Engineer: An arginine stands on a strand of the target, a LytR/CpsA/Psr regulator C-terminal domain-containing protein from Actinomycetes, right where an antibody Fv is modelled to sit.

The target sequence is: MPRTSIPVTKLSDAGVVDPVEQNGDPVNQHALANTGKTVLRVRNAHATLARTLTLVTPVTVGGKAVADTVVSVPATSTRTFGDLSRALYGTNVPVDVETSGLKLVAFEP

The starting Fv is: VH: QVQLVQSGAEVKKPGASVKVSCKAFGYFGSILYMHWVRQAPGQGLEWVGWIDIKSGDTNYAQKFQGRVTMTRDTSISTAYMELSRLRSDDTAVYYCARQHIKYRYLDIWGQGTMVTVSS VL: DIQMTQSPSSVSASVGDRVTIACRASESIDDELNWYQQRPGKAPQLLIYAAMALKSGVPSRFSGSGSGTDFTLTINSLQPEDFATYYCQQYEKDPLTFGGGTKLEIK

Predicted complex (target, then binder):
């Protein structure tokens, strides 16, 4: 099953309209186009429970698998990911969400 | 390839306590939460609580608060559930189960431990 | 606490039949629902998480649907190994709660 793409909004010095958040898709999961400067903002809409966001690391370093980045996002909070080096995450980052309650926005400078 | 193996069946009298063990084989460090779920004979599943393997923090269903204690010993890869002041309606199979690292489901279960509370 | 109501409590069906099992939550749980299968004498096994996502290795004849408060598990073309008890379970909040179970029997 193909992953659901996370829309990436290109930033400009004219400003951009804040994009609509994408609901997490735990059935298909997500893919994020990554320039190495791509930023992912994840908001946990759940009132009381933390939810897990995973950045999958499909590449190998020195022939060895790199551990996925697994992050617990606290209730009602936002976690912003950047510095997604292409050496570790590639150009198309698989992103796994625990639930649709994780809300996603992505930007590219 | 994690496997959970529980201690053997127990027969107890009302008012006693029981302590069930759950030993993990394979990579214990991948376990974030260990849950305990019980099932009375011929009945459905009932959540007892969980323990955070790293911190030792616990969360119990209200009906067990004050009677259940969950602990772990990371040096021997083992989680424990102790239930005190036993009564006949505590007769059940008690399961330990690992919460999946990415999702909130119980992906690996122990074989179950029958606890019989008889007068 | 969120109460989970399963129906029917039991169903008799034949190999090749289609069976639907319902699960209702006492308050909205969005998509935060798991389905488990339990064979007699065995521990439960996960089939479906997030209401509709099949766990890896689960046959495609199993499907889940619903969101909010009303959910269904559907088994298309029953196989002999599908005769078991099925439980829904919400994970929207602690305490985790299970439906009462649906026993699927051969007839």
């Amino acid at each position: 099953m193909p992953r659901t793409s996370i829309p990436v909004t290109k930033l400009s010095d004219a400003g951009v309209v804040d994009p609509v958040e994408q609901n997490g898709d735990p059935v298909n999961q997500h893919a994020l186009a990554n320039t190495g400067k791509t930023v992912l903002r994840v908001r946990n809409a759940h009132a009381t429970l933390a939810r897990t966001l995973t950045l999958v690391t499909p590449v190998t370093v020195g022939g060895k698998a790199v551990a996925d980045t697994v992050v617990s996002v606290p209730a009602t909070s936002t976690r912003t990911f950047g510095d997604l080096s292409r050496a570790l995450y590639g150009t198309n980052v698989p992103v796994d969400v625990e639930t649709s309650g994780l809300k996603l926005v992505a930007f590219e400078p | 390839q994690v496997q959970l193996v529980q201690s053997g069946a127990e027969v107890k009298k009302p008012g006693a306590s029981v302590k069930v063990s759950c030993k993990a084989f394979g990579y214990f460090g991948s376990i974030l939460y260990m849950h305990w779920v019980r099932q009375a004979p011929g009945q459905g599943l009932e959540w007892v609580g969980w323990i955070d393997i790293k911190s030792g923090d616990t969360n119990y269903a209200q009906k067990f608060q004050g009677r259940v204690t969950m602990t772990r010993d990371t040096s021997i890869s083992t989680a424990y559930m102790e239930l005190s002041r036993l009564r006949s309606d505590d007769t059940a199979v008690y399961y330990c189960a690992r919460q999946h690292i990415k999702y909130r489901y119980l992906d690996i279960w122990g074989q179950g431990t029958m606890v019989t509370v008889s007068s | 606490d969120i109460q989970m109501t399963q129906s029917p409590s039991s169903v008799s069906a034949s190999v090749g039949d289609r069976v639907t099992i319902a699960c209702r939550a006492s308050e909205s749980i969005d998509d935060e629902l798991n389905w488990y299968q339990q064979r007699p004498g065995k521990a439960p096994q996960l089939l479906i998480y997030a209401a509709m996502a099949l766990k890896s290795g689960v046959p495609s004849r199993f499907s889940g649907s619903g969101s909010g408060t009303d959910f269904t598990l559907t088994i298309n073309s029953l196989q002999p190994e599908d005769f078991a008890t099925y439980y829904c379970q919400q994970y929207e909040k602690d305490p985790l709660t299970f439906g009462g179970g649906t026993k699927l029997e051969i007839k």

Analyst: That arginine is target R51. I mark antibody residues HC for heavy chain and LC for light chain, numbered sequentially along each chain. Every structure and outcome here comes from computational prediction, with nothing measured. Each step is compared with the reference, the best design so far.

Engineer: LC Y91 makes a backbone hydrogen bond with target R51. With LC Y91K, is predicted binding tightened or loosened?

Analyst: Tightened greatly, by the look of the prediction, so this becomes the reference. The lysine keeps that bond and adds a salt bridge to target E98, which probably outweighs having R51's like charge nearby. HC I101 also gains a backbone hydrogen bond to target T52, and HC R104 bonds to target T52 and S72.

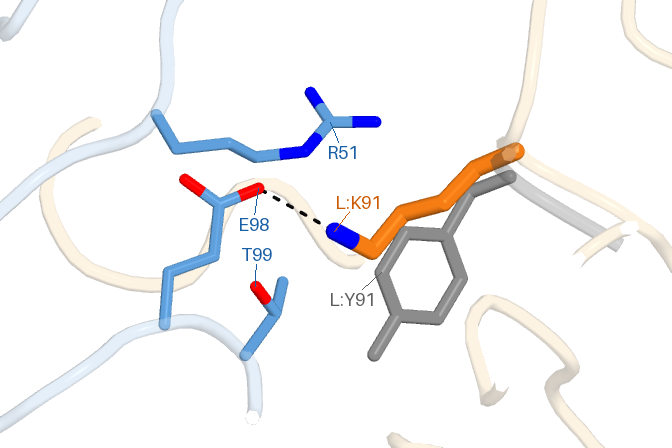
LC Y91K, with the old side chain gray, the new one orange, and target R51, E98 and T99 blue. Each close-up shows one of several predicted models, with close polar atoms joined by dashes; some don't hold up in repeat predictions, and the text doesn't count them.

Engineer: HC K102 lies against target T54, D68 and V70, forming a salt bridge with D68. Does HC K102T bind more tightly than the reference?

Analyst: No, predicted binding is far weaker. No reliable pose emerges, so I can only infer that the lysine's charge or reach matters.

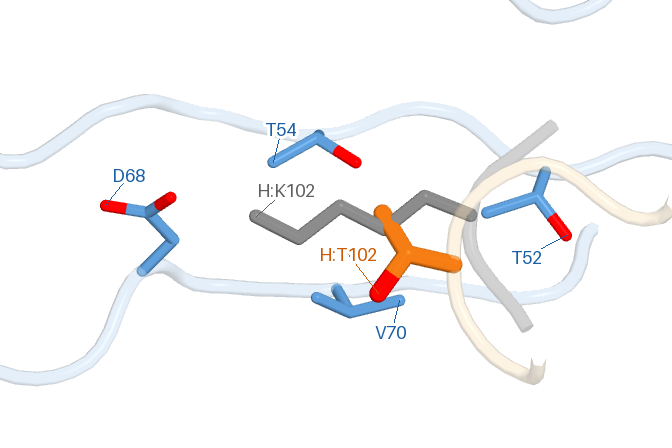
HC K102T beside target T52, T54, D68 and V70.

Engineer: LC D94 has no consistent target contact. Pick the word for LC D94L's predicted binding: stronger or weaker?

Analyst: Stronger, and the replacement is carried forward. Leucine settles against target L49, plausibly giving that nonpolar loop residue a better partner than a carboxylate.

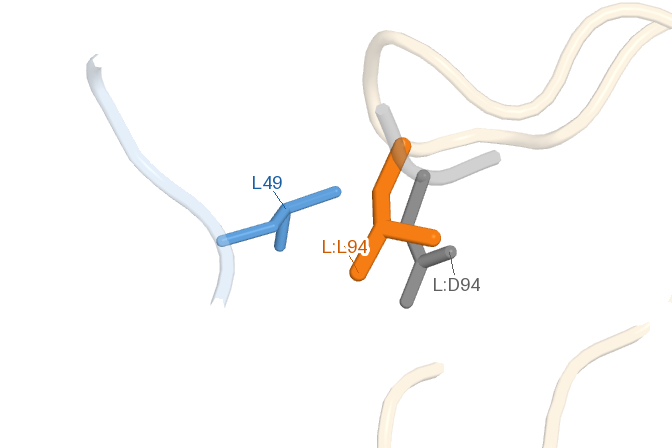
LC D94L beside target L49.

Engineer: LC K93 only grazes target L49. I only have budget for variants that improve binding. Does LC K93F qualify?

Analyst: It doesn't; predicted binding falls sharply, and the complex has no dependable pose. The lysine's faint contact doesn't explain so large a loss.

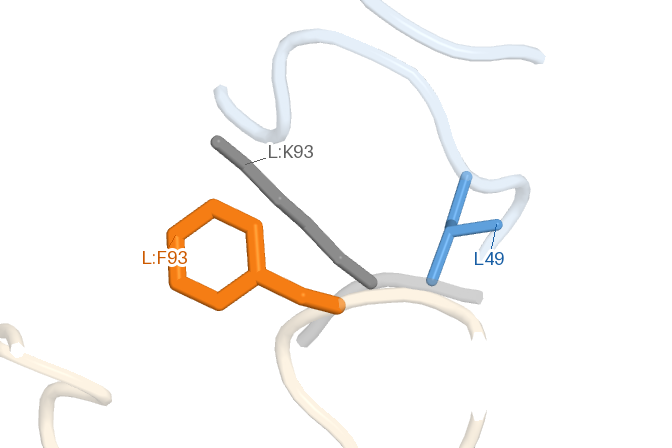
LC K93F beside target L49.

Engineer: HC I101 has its backbone hydrogen bond to target T52. Suppose someone swaps in HC I101W. Is that an upgrade?

Analyst: No, a predicted downgrade. Tryptophan rests on target V70, but HC K102 loses its packing against target D68, and HC R104 lets go of target A50. The bulky ring may displace its loop neighbours.

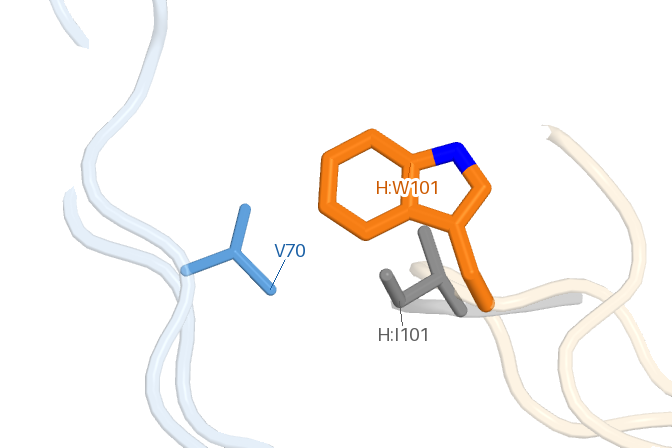
HC I101W beside target V70.

Engineer: LC E32 forms a salt bridge with target R51 and a hydrogen bond with T99, near the like charge of E98. Is LC E32D tolerated without loss of affinity?

Analyst: No, predicted affinity drops. The salt bridge survives but the bond to target T99 goes, suggesting that aspartate is too short to serve both partners.

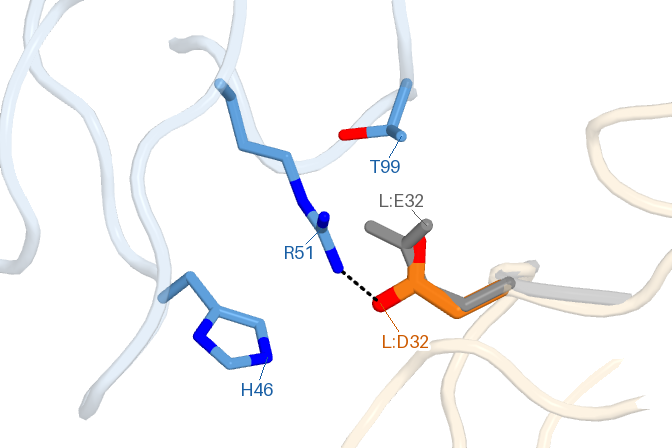
LC E32D beside target H46, R51 and T99.

Engineer: HC R104 hydrogen-bonds to target T52, S72 and the A50 backbone, and pairs with E98 despite R51 nearby. Does HC R104S tighten or loosen binding?

Analyst: It loosens it, going by the prediction. Serine hydrogen-bonds to target E98, but apparently lacks the reach and charge for the rest of that network. HC Y103 and LC D31 lose hydrogen bonds too.

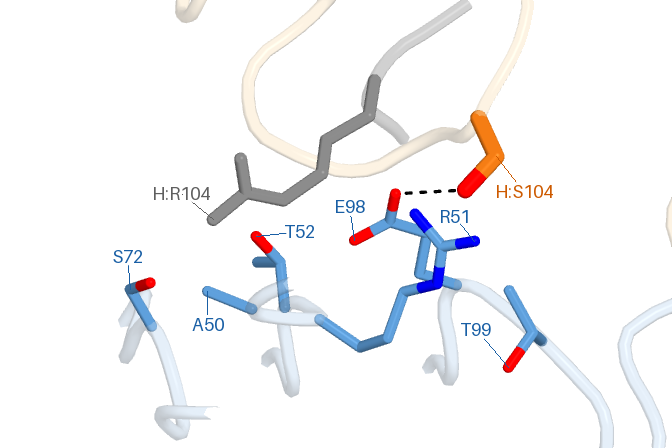
HC R104S beside target A50, T52, S72 and E98.

Engineer: Back to LC E32, the partner of target R51 and T99. Does LC E32W bind more tightly than the reference?

Analyst: No, computed binding is much weaker, with no trustworthy pose. A large neutral ring probably fits poorly in this polar spot, and it cannot form the salt bridge.

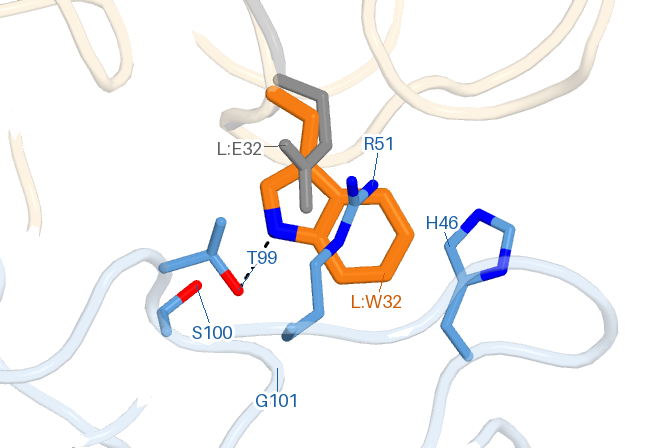
LC E32W beside target H46, R51, T99 and S100.

Engineer: HC R104M replaces the arginine linking target A50, T52, S72 and E98. Is binding stronger or weaker?

Analyst: Weaker, as modelled. Methionine lies against target T52 and E98 but supplies neither the hydrogen bonds nor the salt bridge, so length alone seems insufficient.

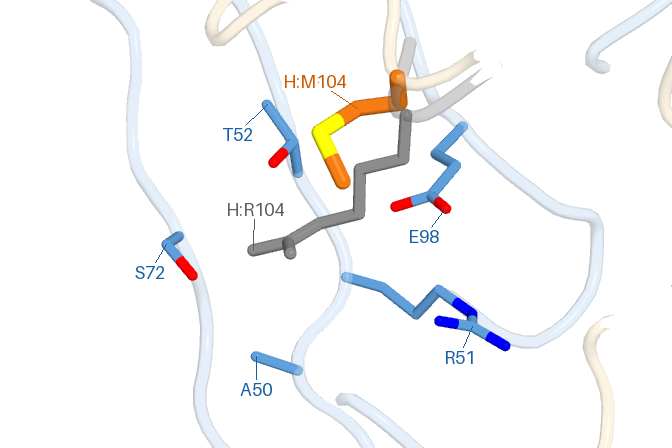
HC R104M beside target A50, T52, S72 and E98.

Engineer: LC Y49, in the framework, just brushes target P26. If I pay only for improved binding, does LC Y49V qualify?

Analyst: It doesn't; expected binding goes far down. Valine makes no lasting target contact, and HC I101, HC K102 and HC Y103 all lose interactions. Perhaps the tyrosine supports that HC loop.

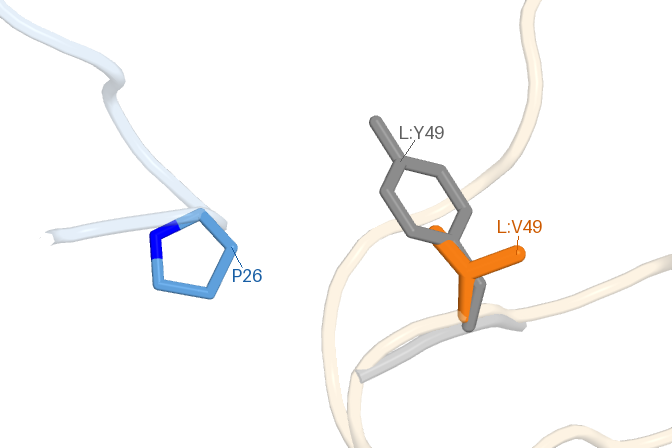
LC Y49V beside target P26.

Engineer: Suppose HC K102L replaces the lysine that touches target T54 and V70 and pairs with D68. Would that upgrade binding?

Analyst: No, it is a steep predicted downgrade, and the pose is unresolved. With threonine and leucine both faring badly, the long, positively charged side chain looks important.

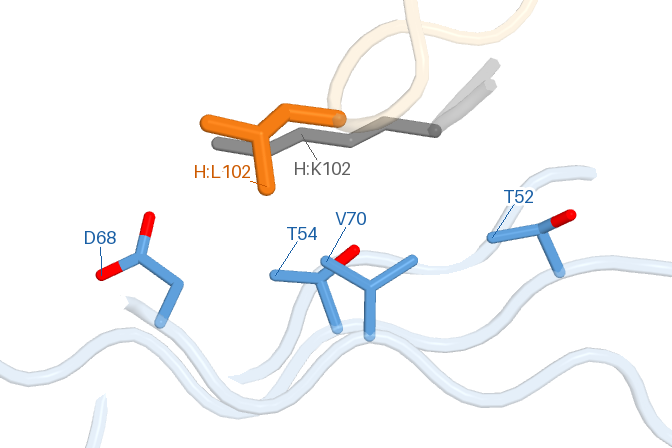
HC K102L beside target T52, T54, D68 and V70.

Engineer: Is HC R104I, at the arginine bonded to target A50, T52, S72 and E98, tolerated without loss of affinity?

Analyst: No, computed affinity falls. Isoleucine finds no stable contact, probably being too short and nonpolar. HC Y105 gains a hydrogen bond to target R51, but HC I101, HC Y103 and LC E92 each lose one.

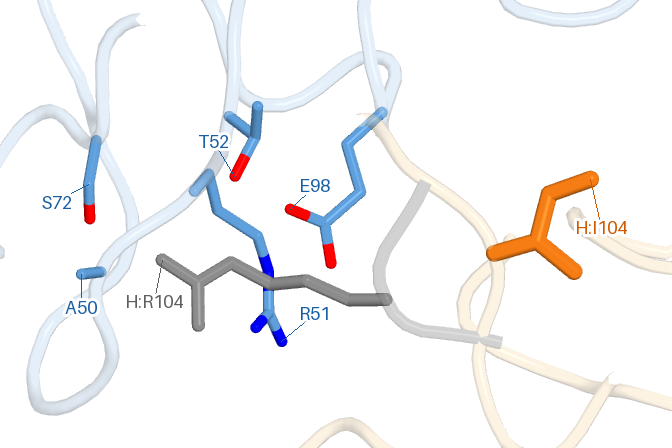
HC R104I beside target A50, R51, T52, S72 and E98.

Engineer: LC E32 bonds to target R51 and T99 while sitting near negatively charged E98. With LC E32Q, is binding tightened or loosened?

Analyst: Greatly loosened, in the prediction. Glutamine merely rests against target R51, and a new salt bridge from LC E92 to R51 doesn't compensate. Since glutamine is about glutamate's size, the charge probably matters here.

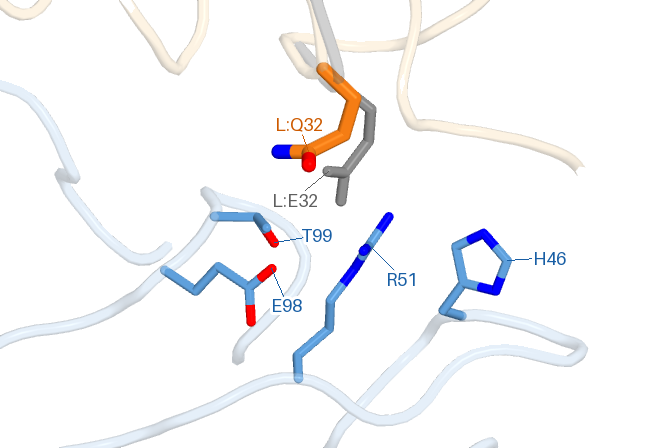
LC E32Q beside target H46, R51, E98 and T99.

Engineer: HC R104Y puts a ring where arginine meets target A50, T52, S72 and E98. Does it bind more tightly than the reference?

Analyst: No, modelled binding is weaker. Tyrosine lies against target T52, V97 and E98. Like serine, methionine and isoleucine, it seems unable to match arginine's combination of charge and hydrogen bonding.

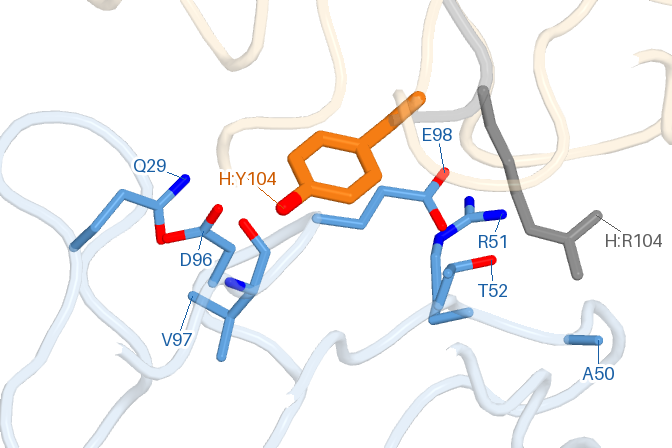
HC R104Y beside target A50, T52, V97 and E98.

Engineer: HC Y103 touches target D96 and hydrogen-bonds to it. Which word fits binding with HC Y103F, stronger or weaker?

Analyst: Stronger, by prediction, and it joins the reference. The ring packs against target V97 and E98. HC K102 gains a salt bridge to target D96 while losing its packing on D68 and V70, and HC I101 trades its bond to target T52 for contact with V70. Removing the hydroxyl may free D96 for the lysine.

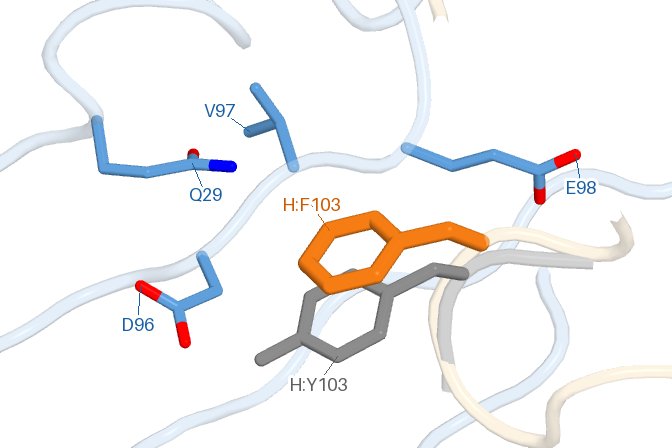
HC Y103F beside target Q29, D96, V97 and E98.

Engineer: HC L32, in CDR-H1, has no persistent target contact. Would swapping in HC L32P be an upgrade?

Analyst: Yes, a predicted upgrade, and it is kept. Proline makes no regular contact either, so contacts don't explain the gain. It might stiffen the loop.

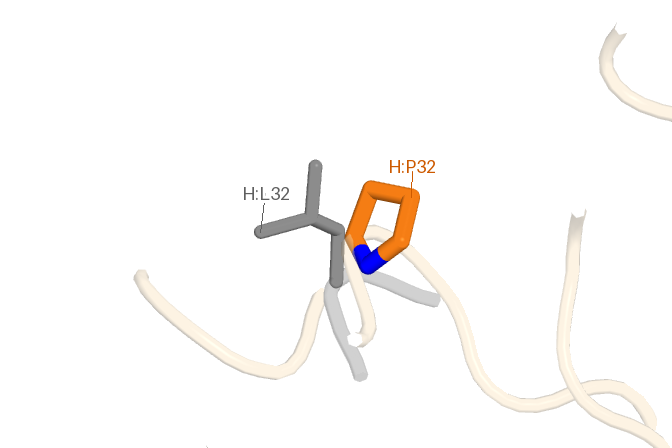
HC L32P, with no target residue close enough to be drawn.

Engineer: LC A50 sits against target P26. Suppose someone puts in LC A50K. Is that an upgrade for binding?

Analyst: No, a large predicted downgrade, without a credible pose. A long, charged side chain may not fit where alanine meets the proline ring.

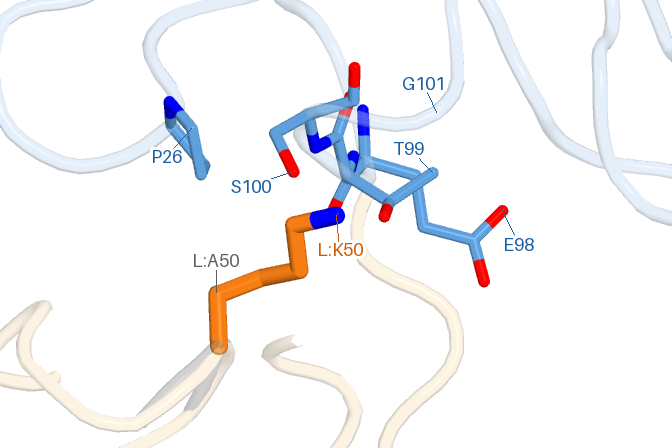
LC A50K laid onto the earlier design's pose, beside target P26, E98, T99 and S100.

Engineer: Which design is best overall?

Analyst: The one combining LC Y91K, LC D94L, HC Y103F and HC L32P. Its predicted binding is far better than the start's, and its interface is modelled with confidence.

Its sequence is: VH: QVQLVQSGAEVKKPGASVKVSCKAFGYFGSIPYMHWVRQAPGQGLEWVGWIDIKSGDTNYAQKFQGRVTMTRDTSISTAYMELSRLRSDDTAVYYCARQHIKFRYLDIWGQGTMVTVSS VL: DIQMTQSPSSVSASVGDRVTIACRASESIDDELNWYQQRPGKAPQLLIYAAMALKSGVPSRFSGSGSGTDFTLTINSLQPEDFATYYCQQKEKLPLTFGGGTKLEIK

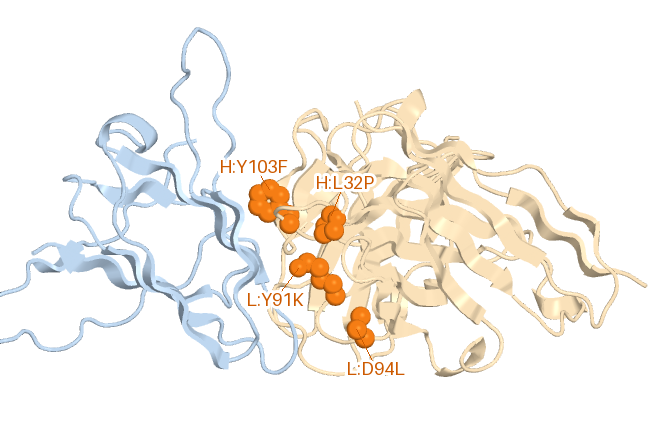
The whole final complex, with the target pale blue, the binder pale orange and side chains that differ from the start as orange spheres.

Engineer: So what does this target want from a binder?

Analyst: The predictions favor complementary charges with enough reach. Glutamate at LC 32 serves target R51 and T99. Lysine at LC 91 and arginine at HC 104 pair with target E98, and the arginine also bonds to target A50, T52 and S72. Lysine at HC 102 meets a target aspartate, D96 in the final model. LC D31 adds hydrogen bonds to target T99 and S100, as LC E92 does to target H46.

Around those charges, they favor well-sized nonpolar groups: phenylalanine at HC 103 against target D96 through E98, isoleucine at HC 101 against target V70, leucine at LC 94 against target L49, and alanine at LC 50 against target P26. Proline at HC 32, tyrosine at LC 49 and lysine at LC 93 are preferred despite little direct contact.

They argue against shortening or neutralizing LC E32, removing the charge from HC K102 or HC R104, and adding bulk at HC 101 or LC 50.